# Side-chain changes in a nanobody against a HEPN domain protein

The binder covers a mostly helical surface of a HEPN domain-containing protein from Hyphomicrobiales, spanning a helix near the start of the chain and another at its end. It is a 123-residue nanobody with three binding loops, CDR1 to CDR3. All structures and binding outcomes here come from computation, not experiment.

Target sequence: MDLVLNQLRCEETALTRSGPSKPSDARHGANRLIIARGFLESAKLQISSAQAGTLGNPIAATVVNAAIAYTDALTATFANKINQNDHAAVIKTLRDALGNRLPKSQETRLTRILGNKDLAQYGGRFMLLSDAESLFEQLKEYAEWVENEMIRR

Starting nanobody: QVQLQESGGGLVQPGGSLRLSCAASGDISTVLSVGWYRQAPGHQRELVAVKRYVGSPKYTESVKGRFTISRDNARKMVYLQMNSLKPEDTAVYYCNALILLAGSYYGDTEDYWGQGTQVTVSS

Structure prediction before any mutation:
């Protein structure tokens, strides 16, 4: 294979890896921001409508999904990185994308929120409404920080 | 394309109140912040109030406690309630929106501005 063909293949590979290559990559950050806000508003509505004895599990699951979507919006926007729905990879992807810009407090907050994913969705234990409300307060702090980072750039 | 249109300005006596409205058209689903700026003759345009999607609004010091920014996402409206107006609040008031541009890897943003509405505070 001649040198020119090898060079073109390397350039094509780099362009495919680094560029928007797919329309979903180019709009992924914006789409995830819209989705994140949707989850946040849904959790807020669930809480405002809750009666005594309402299970926290569905609310907490909504909060977790919001946090994931907010993180994806940020990492896609800053570093063109796409998470494949693995919440452990979400934290690593955020760390890799932001480096020293990621406050320890926000990493800890995200870790706490995501640590409730399996319990909220798949665990056999009931979650109190008050526990879900506490997670929602953490989500609001995290969401505010994400939104500010998008402005700052 | 986003377009912003202000309304609600006018002449008011000191101590009075006005409510400015800003109607947005176009795709505002990725708005990062909305705000109000003002410019008096011979002065630079200055920030009055800004609100992000989440979090508390921020105000310039001279209007804290007197002005309140709010938004109605369903109606695509941004408001500025101005109470206890003073002659030094006389200015053209501009609505602003900062939009995250879709299709940008690095979060390119663009400011959109309305045409402005005059507020005059005099006896």
């Amino acid at each position: 294979m001649d040198l020119v063909l090898n060079q073109l293949r390397c350039e094509e590979t780099a362009l495919t890896r680094s560029g928007p290559s797919k329309p979903s990559d180019a709009r992924h950050g914006a789409n995830r921001l819209i989705i994140a806000r949707g989850f946040l508003e849904s959790a807020k509505l669930q809480i405002s409508s809750a009666q005594a004895g309402t299970l926290g599990n569905p609310i907490a699951a909504t909060v977790v999904n919001a946090a994931i979507a907010y993180t994806d919006a940020l990492t896609a926007t800053f570093a063109n990185k796409i998470n494949q729905n693995d919440h452990a990879a979400v934290i690593k992807t955020l760390r890799d994308a932001l480096g020293n810009r990621l406050p320890k407090s926000q990493e800890t907050r995200l870790t706490r929120i995501l640590g409730n994913k399996d319990l909220a969705q798949y665990g056999g234990r009931f979650m109190l409404l008050s526990d879900a409300e506490s997670l929602f307060e953490q989500l609001k702090e995290y969401a505010e920080w994400v939104e500010n980072e998008m402005i700052r750039r | 394309q986003v377009q912003l249109q202000e309304s609600g300005g006018g002449l008011v006596q000191p101590g009075g109140s006005l409510r400015l409205s800003c109607a947005a058209s176009g795709d505002i689903s990725t708005v990062l912040s909305v705000g109000w700026y003002r410019q008096a003759p011979g002065h630079q345009r200055e920030l009055v109030a800004v609100k992000r999607y989440v979090g508390s609004p921020k105000y310039t010091e001279s209007v804290k406690g007197r002005f309140t920014i709010s938004r109605d996402n369903a109606r695509k409206m941004v408001y500025l309630q101005m109470n206890s107006l003073k002659p030094e609040d006389t200015a053209v008031y501009y609505c602003n929106a900062l939009i995250l541009l879709a299709g940008s890897y690095y979060g390119d943003t663009e400011d959109y501005w309305g045409q402005g509405t005059q507020v005059t505070v005099s006896s």

Numbering is sequential along each chain, without an antibody scheme. Swaps always belong to the binder, and each mutant is made from and compared with the template, the best design so far.

## 1. V54I and G55T

In CDR2, Val54 rests against the target's Ala143 and Glu144, while Gly55 grazes Glu144. Applied to this binder, the pair is predicted to be strongly detrimental to binding. The mutant has no reliable placement. The loop may need glycine's flexibility, but the swaps cannot be separated here.

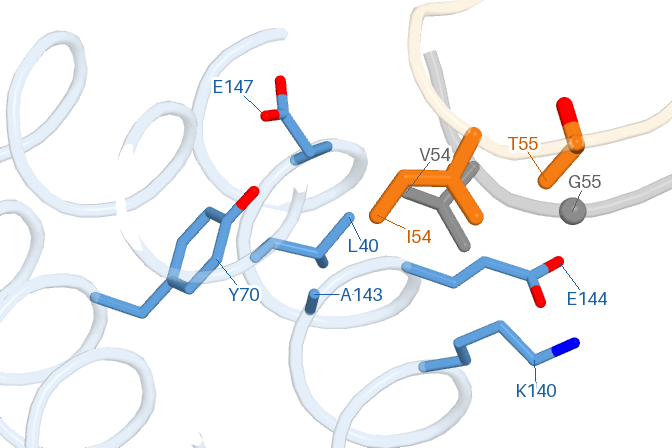
V54I and G55T near target Ala143 and Glu144, with old side chains gray, new ones orange and target residues blue. Dashes in these pictures mark polar contacts in a single prediction; the discussion ignores those that don't recur across predictions.

## 2. S29F and T30L

CDR1's Ser29 and Thr30 both lie against target Ile34. Ser29 also makes a backbone hydrogen bond to Arg37, and Thr30 touches Ala30. In this model, the swaps appear to leave the binder far worse at binding. Its position becomes uncertain, perhaps because larger side chains crowd this closely fitted stretch.

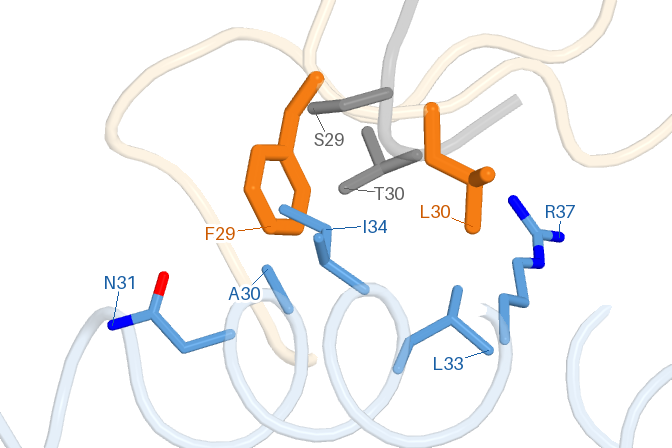
S29F and T30L, overlaid on the template's pose, near target Ala30, Ile34 and Arg37.

## 3. A102R

Ala102 in CDR3 sits against target Arg27. With arginine here, predicted binding goes down. No dependable pose emerges, so contacts cannot explain why this template tolerates the swap poorly.

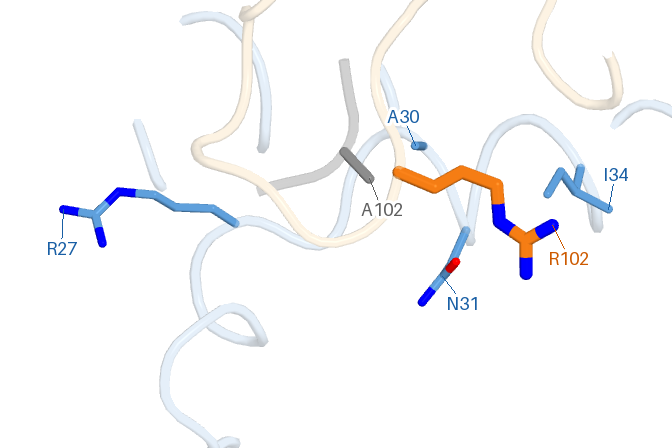
A102R beside target Arg27, Ala30 and Ile34.

## 4. G103D and Y105P

In CDR3, Gly103 brushes target Ala26 and Arg27, and Tyr105 leans on Pro20 and Asn80. From what the model says, the pair likely enhances binding. Asp103 keeps the light contacts, Pro105 only skims Ala26, and the binder's Ala102 gains a backbone-to-backbone hydrogen bond with Arg27. The swaps may favor a better-fitting loop shape, and both enter the template.

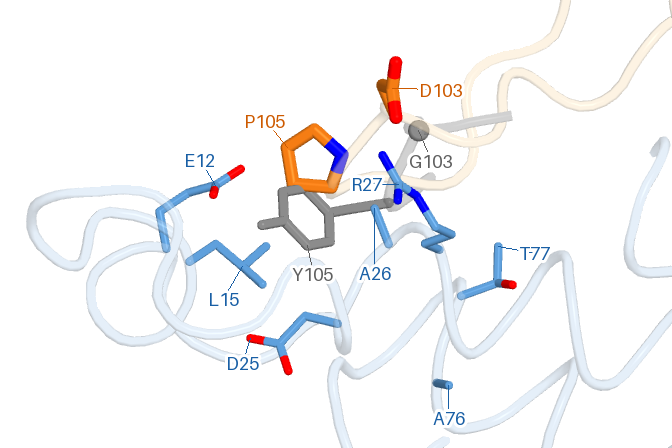
G103D and Y105P near target Asp25, Ala26 and Arg27.

## 5. Y53Q and Y106P

CDR2's Tyr53 lies against target Arg37 and hydrogen-bonds to Glu41, while CDR3's Tyr106 grazes Thr77 and Arg153. These swaps are predicted to be highly detrimental. The model cannot place the mutant with confidence. Losing the ring at 53 or constraining the backbone at 106 could be responsible.

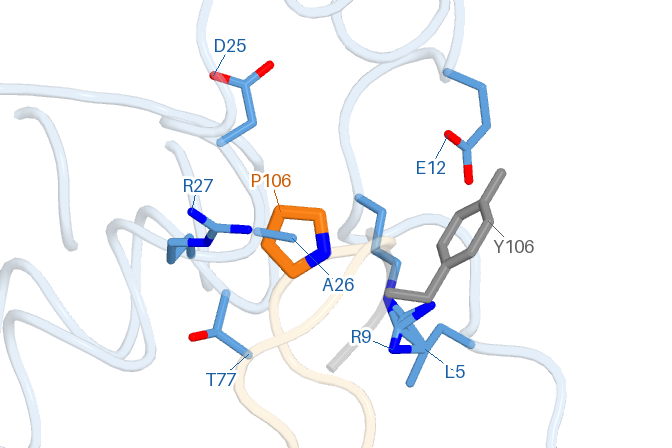
Y106P, overlaid on the template's pose, near target Ala26, Arg27 and Thr77.

## 6. L98S and D103L

In CDR3, Leu98 meets target Ile151, and Asp103 lightly touches Ala26 and Arg27. In this model, the mutant appears worse at binding. Leu103 keeps those light contacts, but Ser98 has no lasting contact with the target. Lost hydrophobic packing is a plausible cause, although losing the charge at 103 may contribute.

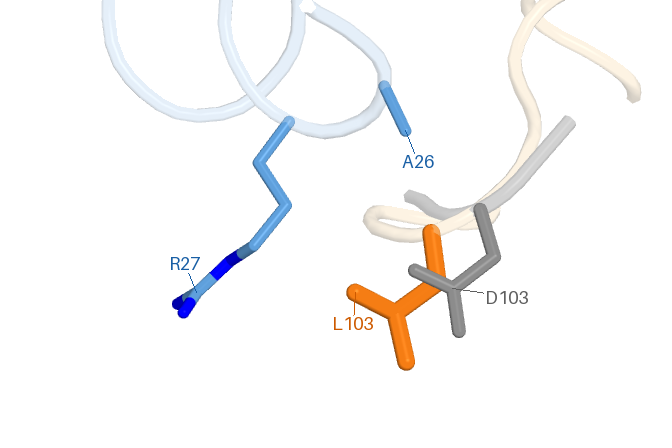
D103L beside target Ala26 and Arg27.

## 7. Y53Q

This swap alone replaces the tyrosine that contacts target Arg37 and Glu41. Predicted binding falls sharply. No trustworthy pose remains, so Y53Q suffices for a loss like that of mutant 5. Glutamine can hydrogen-bond but probably cannot replace a flat ring against arginine.

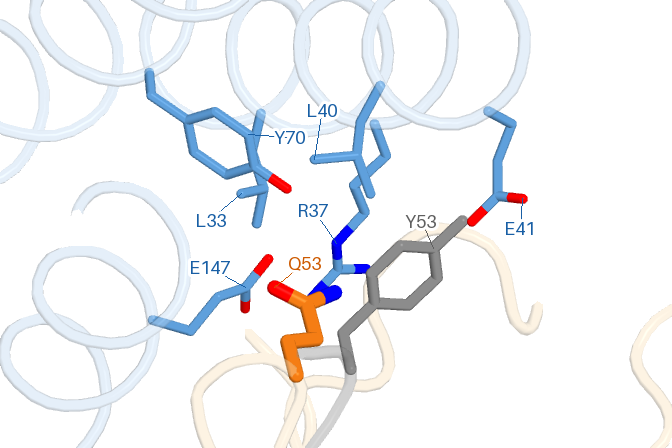
Y53Q, overlaid on the template's pose, near target Arg37 and Glu41.

## 8. Y106W

Tyr106 makes only glancing contact with target Thr77 and Arg153. According to the model, tryptophan likely diminishes binding. It settles against Asn80 instead, and the contacts do not explain the loss.

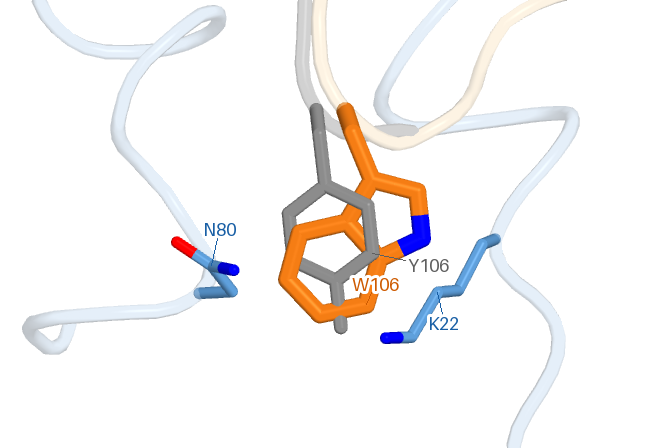
Y106W near target Lys22 and Asn80, with the template overlaid on the new pose.

## 9. Y53N and A102K

Tyr53 engages target Arg37 and Glu41, and Ala102 shares a backbone hydrogen bond with Arg27. Together, the swaps are predicted to be very detrimental. The mutant lacks a convincing pose. As with glutamine, losing the ring at 53 could suffice, leaving lysine's effect unknown.

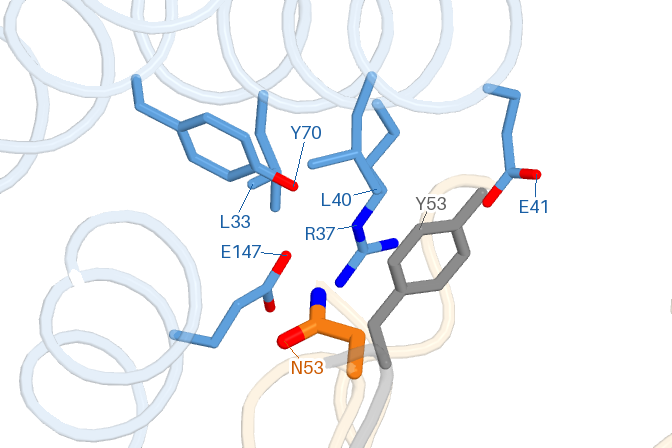
Y53N, overlaid on the template's pose, near target Arg37 and Glu41.

## 10. G107L and T109Y

In CDR3, Gly107 makes a backbone hydrogen bond to target Arg153, and Thr109 skims Met150 and Arg153. The modelled binder appears far worse at binding after these swaps. Its placement is unresolved, possibly because added bulk keeps the loop from approaching the target's C-terminus.

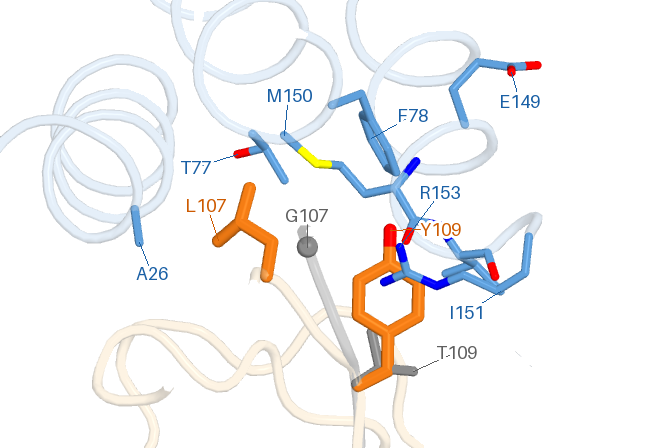
G107L and T109Y, overlaid on the template's pose, near target Met150 and Arg153.

## 11. V54I and Y106R

Val54 contacts target Ala143 and Glu144, while Tyr106 brushes Thr77 and Arg153. With this pair, computed binding goes up. Ile54 keeps valine's partners, and Arg106 makes a backbone hydrogen bond to Arg153. Fuller packing or the new bond could account for the gain, and both swaps join the template. In hindsight, G55T is the likelier problem in mutant 1, though the template differed.

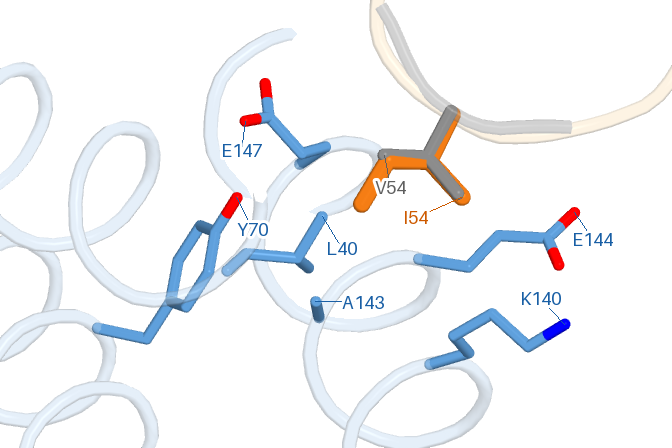
V54I near target Ala143 and Glu144, with the earlier template overlaid on the new pose.

## 12. L98G and A102Y

Leu98 rests on target Ile151, while Ala102 lies against Arg27 and bonds to its backbone. The model indicates that these swaps likely diminish binding greatly. Gly98 makes no stable contact, Tyr102 shifts to Ala30 and Ile34, and the binder's Thr30 loses its hold on target Ala30. Both the missing leucine and crowding by tyrosine may matter.

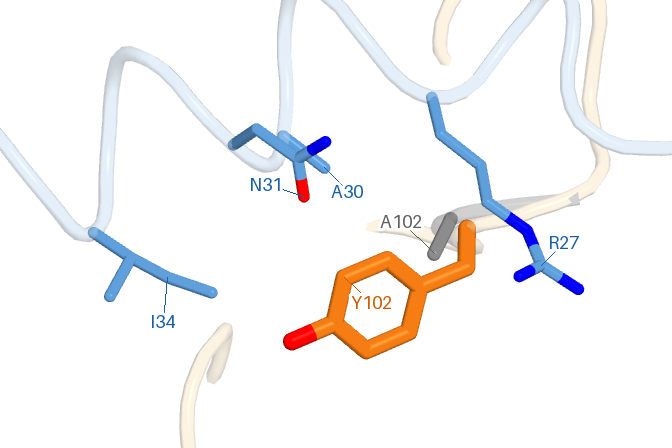
A102Y near target Ala30 and Ile34, with the template overlaid on the new pose.

## 13. Y53W

Tyr53 now lies against target Arg37 and Glu147, still hydrogen-bonded to Glu41. Tryptophan is predicted to be roughly neutral for binding. It preserves the packing without the hydrogen bond, suggesting that an aromatic face matters more than the hydroxyl. The template keeps tyrosine.

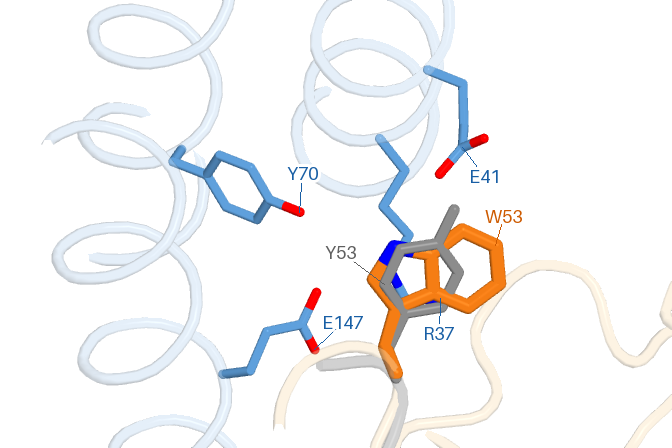
Y53W among target Arg37, Glu41 and Glu147.

## 14. D27S and T109I

CDR1's Asp27 has no persistent target contact, and Thr109 only grazes Met150 and Arg153. In this model, the swaps appear to leave binding far weaker. No credible pose is found, and such sparse contacts do not explain the loss.

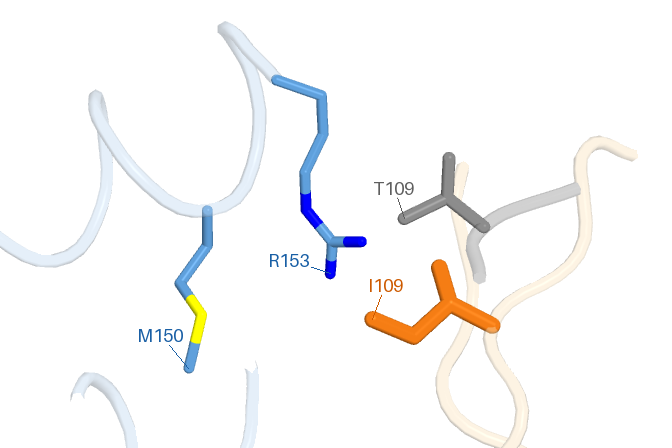
T109I, overlaid on the template's pose, near target Met150 and Arg153.

## 15. A102R

Ala102 still touches target Arg27 and bonds to its backbone. With arginine here, predicted binding goes up. Arg102 leaves Arg27 for Ile34, and the binder's Arg106 loses its bond to Arg153. Arginine's long aliphatic stem may suit Ile34. The swap is kept, and the contrast with mutant 3 suggests that it depends on the intervening changes.

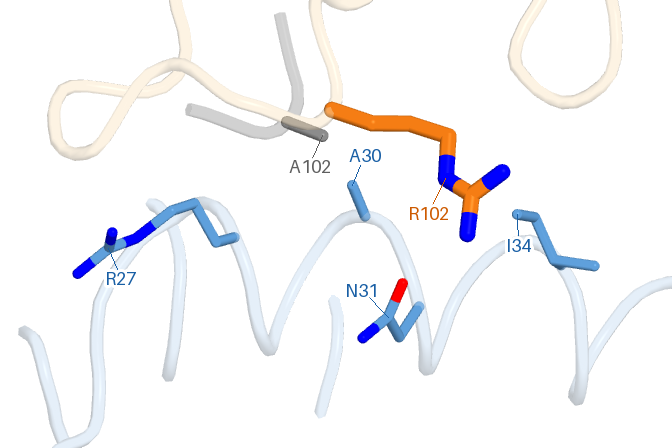
A102R near target Arg27, Asn31 and Ile34.

## What the target wants from a binder

Mutant 15 is the best design, carrying V54I, A102R, G103D, Y105P and Y106R. It is predicted to bind far better than the start, with moderate confidence in its interface.

Final sequence: QVQLQESGGGLVQPGGSLRLSCAASGDISTVLSVGWYRQAPGHQRELVAVKRYIGSPKYTESVKGRFTISRDNARKMVYLQMNSLKPEDTAVYYCNALILLRDSPRGDTEDYWGQGTQVTVSS

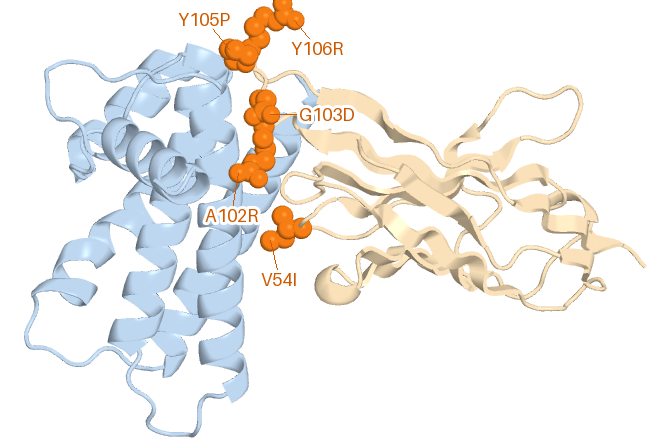
The final complex, with the target pale blue, the binder pale orange and side chains changed from the start as orange spheres.

The predictions favor an aromatic residue at binder position 53, against target Arg37 and Glu147, and a branched hydrophobic one at 54, against Ala143 and Glu144. Leu98 appears worth keeping against Ile151. Leu32 and Leu100 also cover the Met150 and Ile151 patch, and Arg52 forms a salt bridge with target Glu144 and a hydrogen bond to Asn148, though these binder positions are never varied.

Backbone hydrogen bonds link the binder's Ser29 and Val31 to Arg37, Pro105 to Ala26, and Gly107 to Arg153. In CDR3, the predictions favor Asp103 with Pro105, and Arg102 against target Ile34 only in the later template, which also carries Ile54 and Arg106.

They disfavor an amide at 53 and tryptophan at 106. On evidence from paired swaps alone, they also argue against shrinking Leu98, replacing Asp27 or Gly55, and adding bulk at 29, 30, 107 or 109.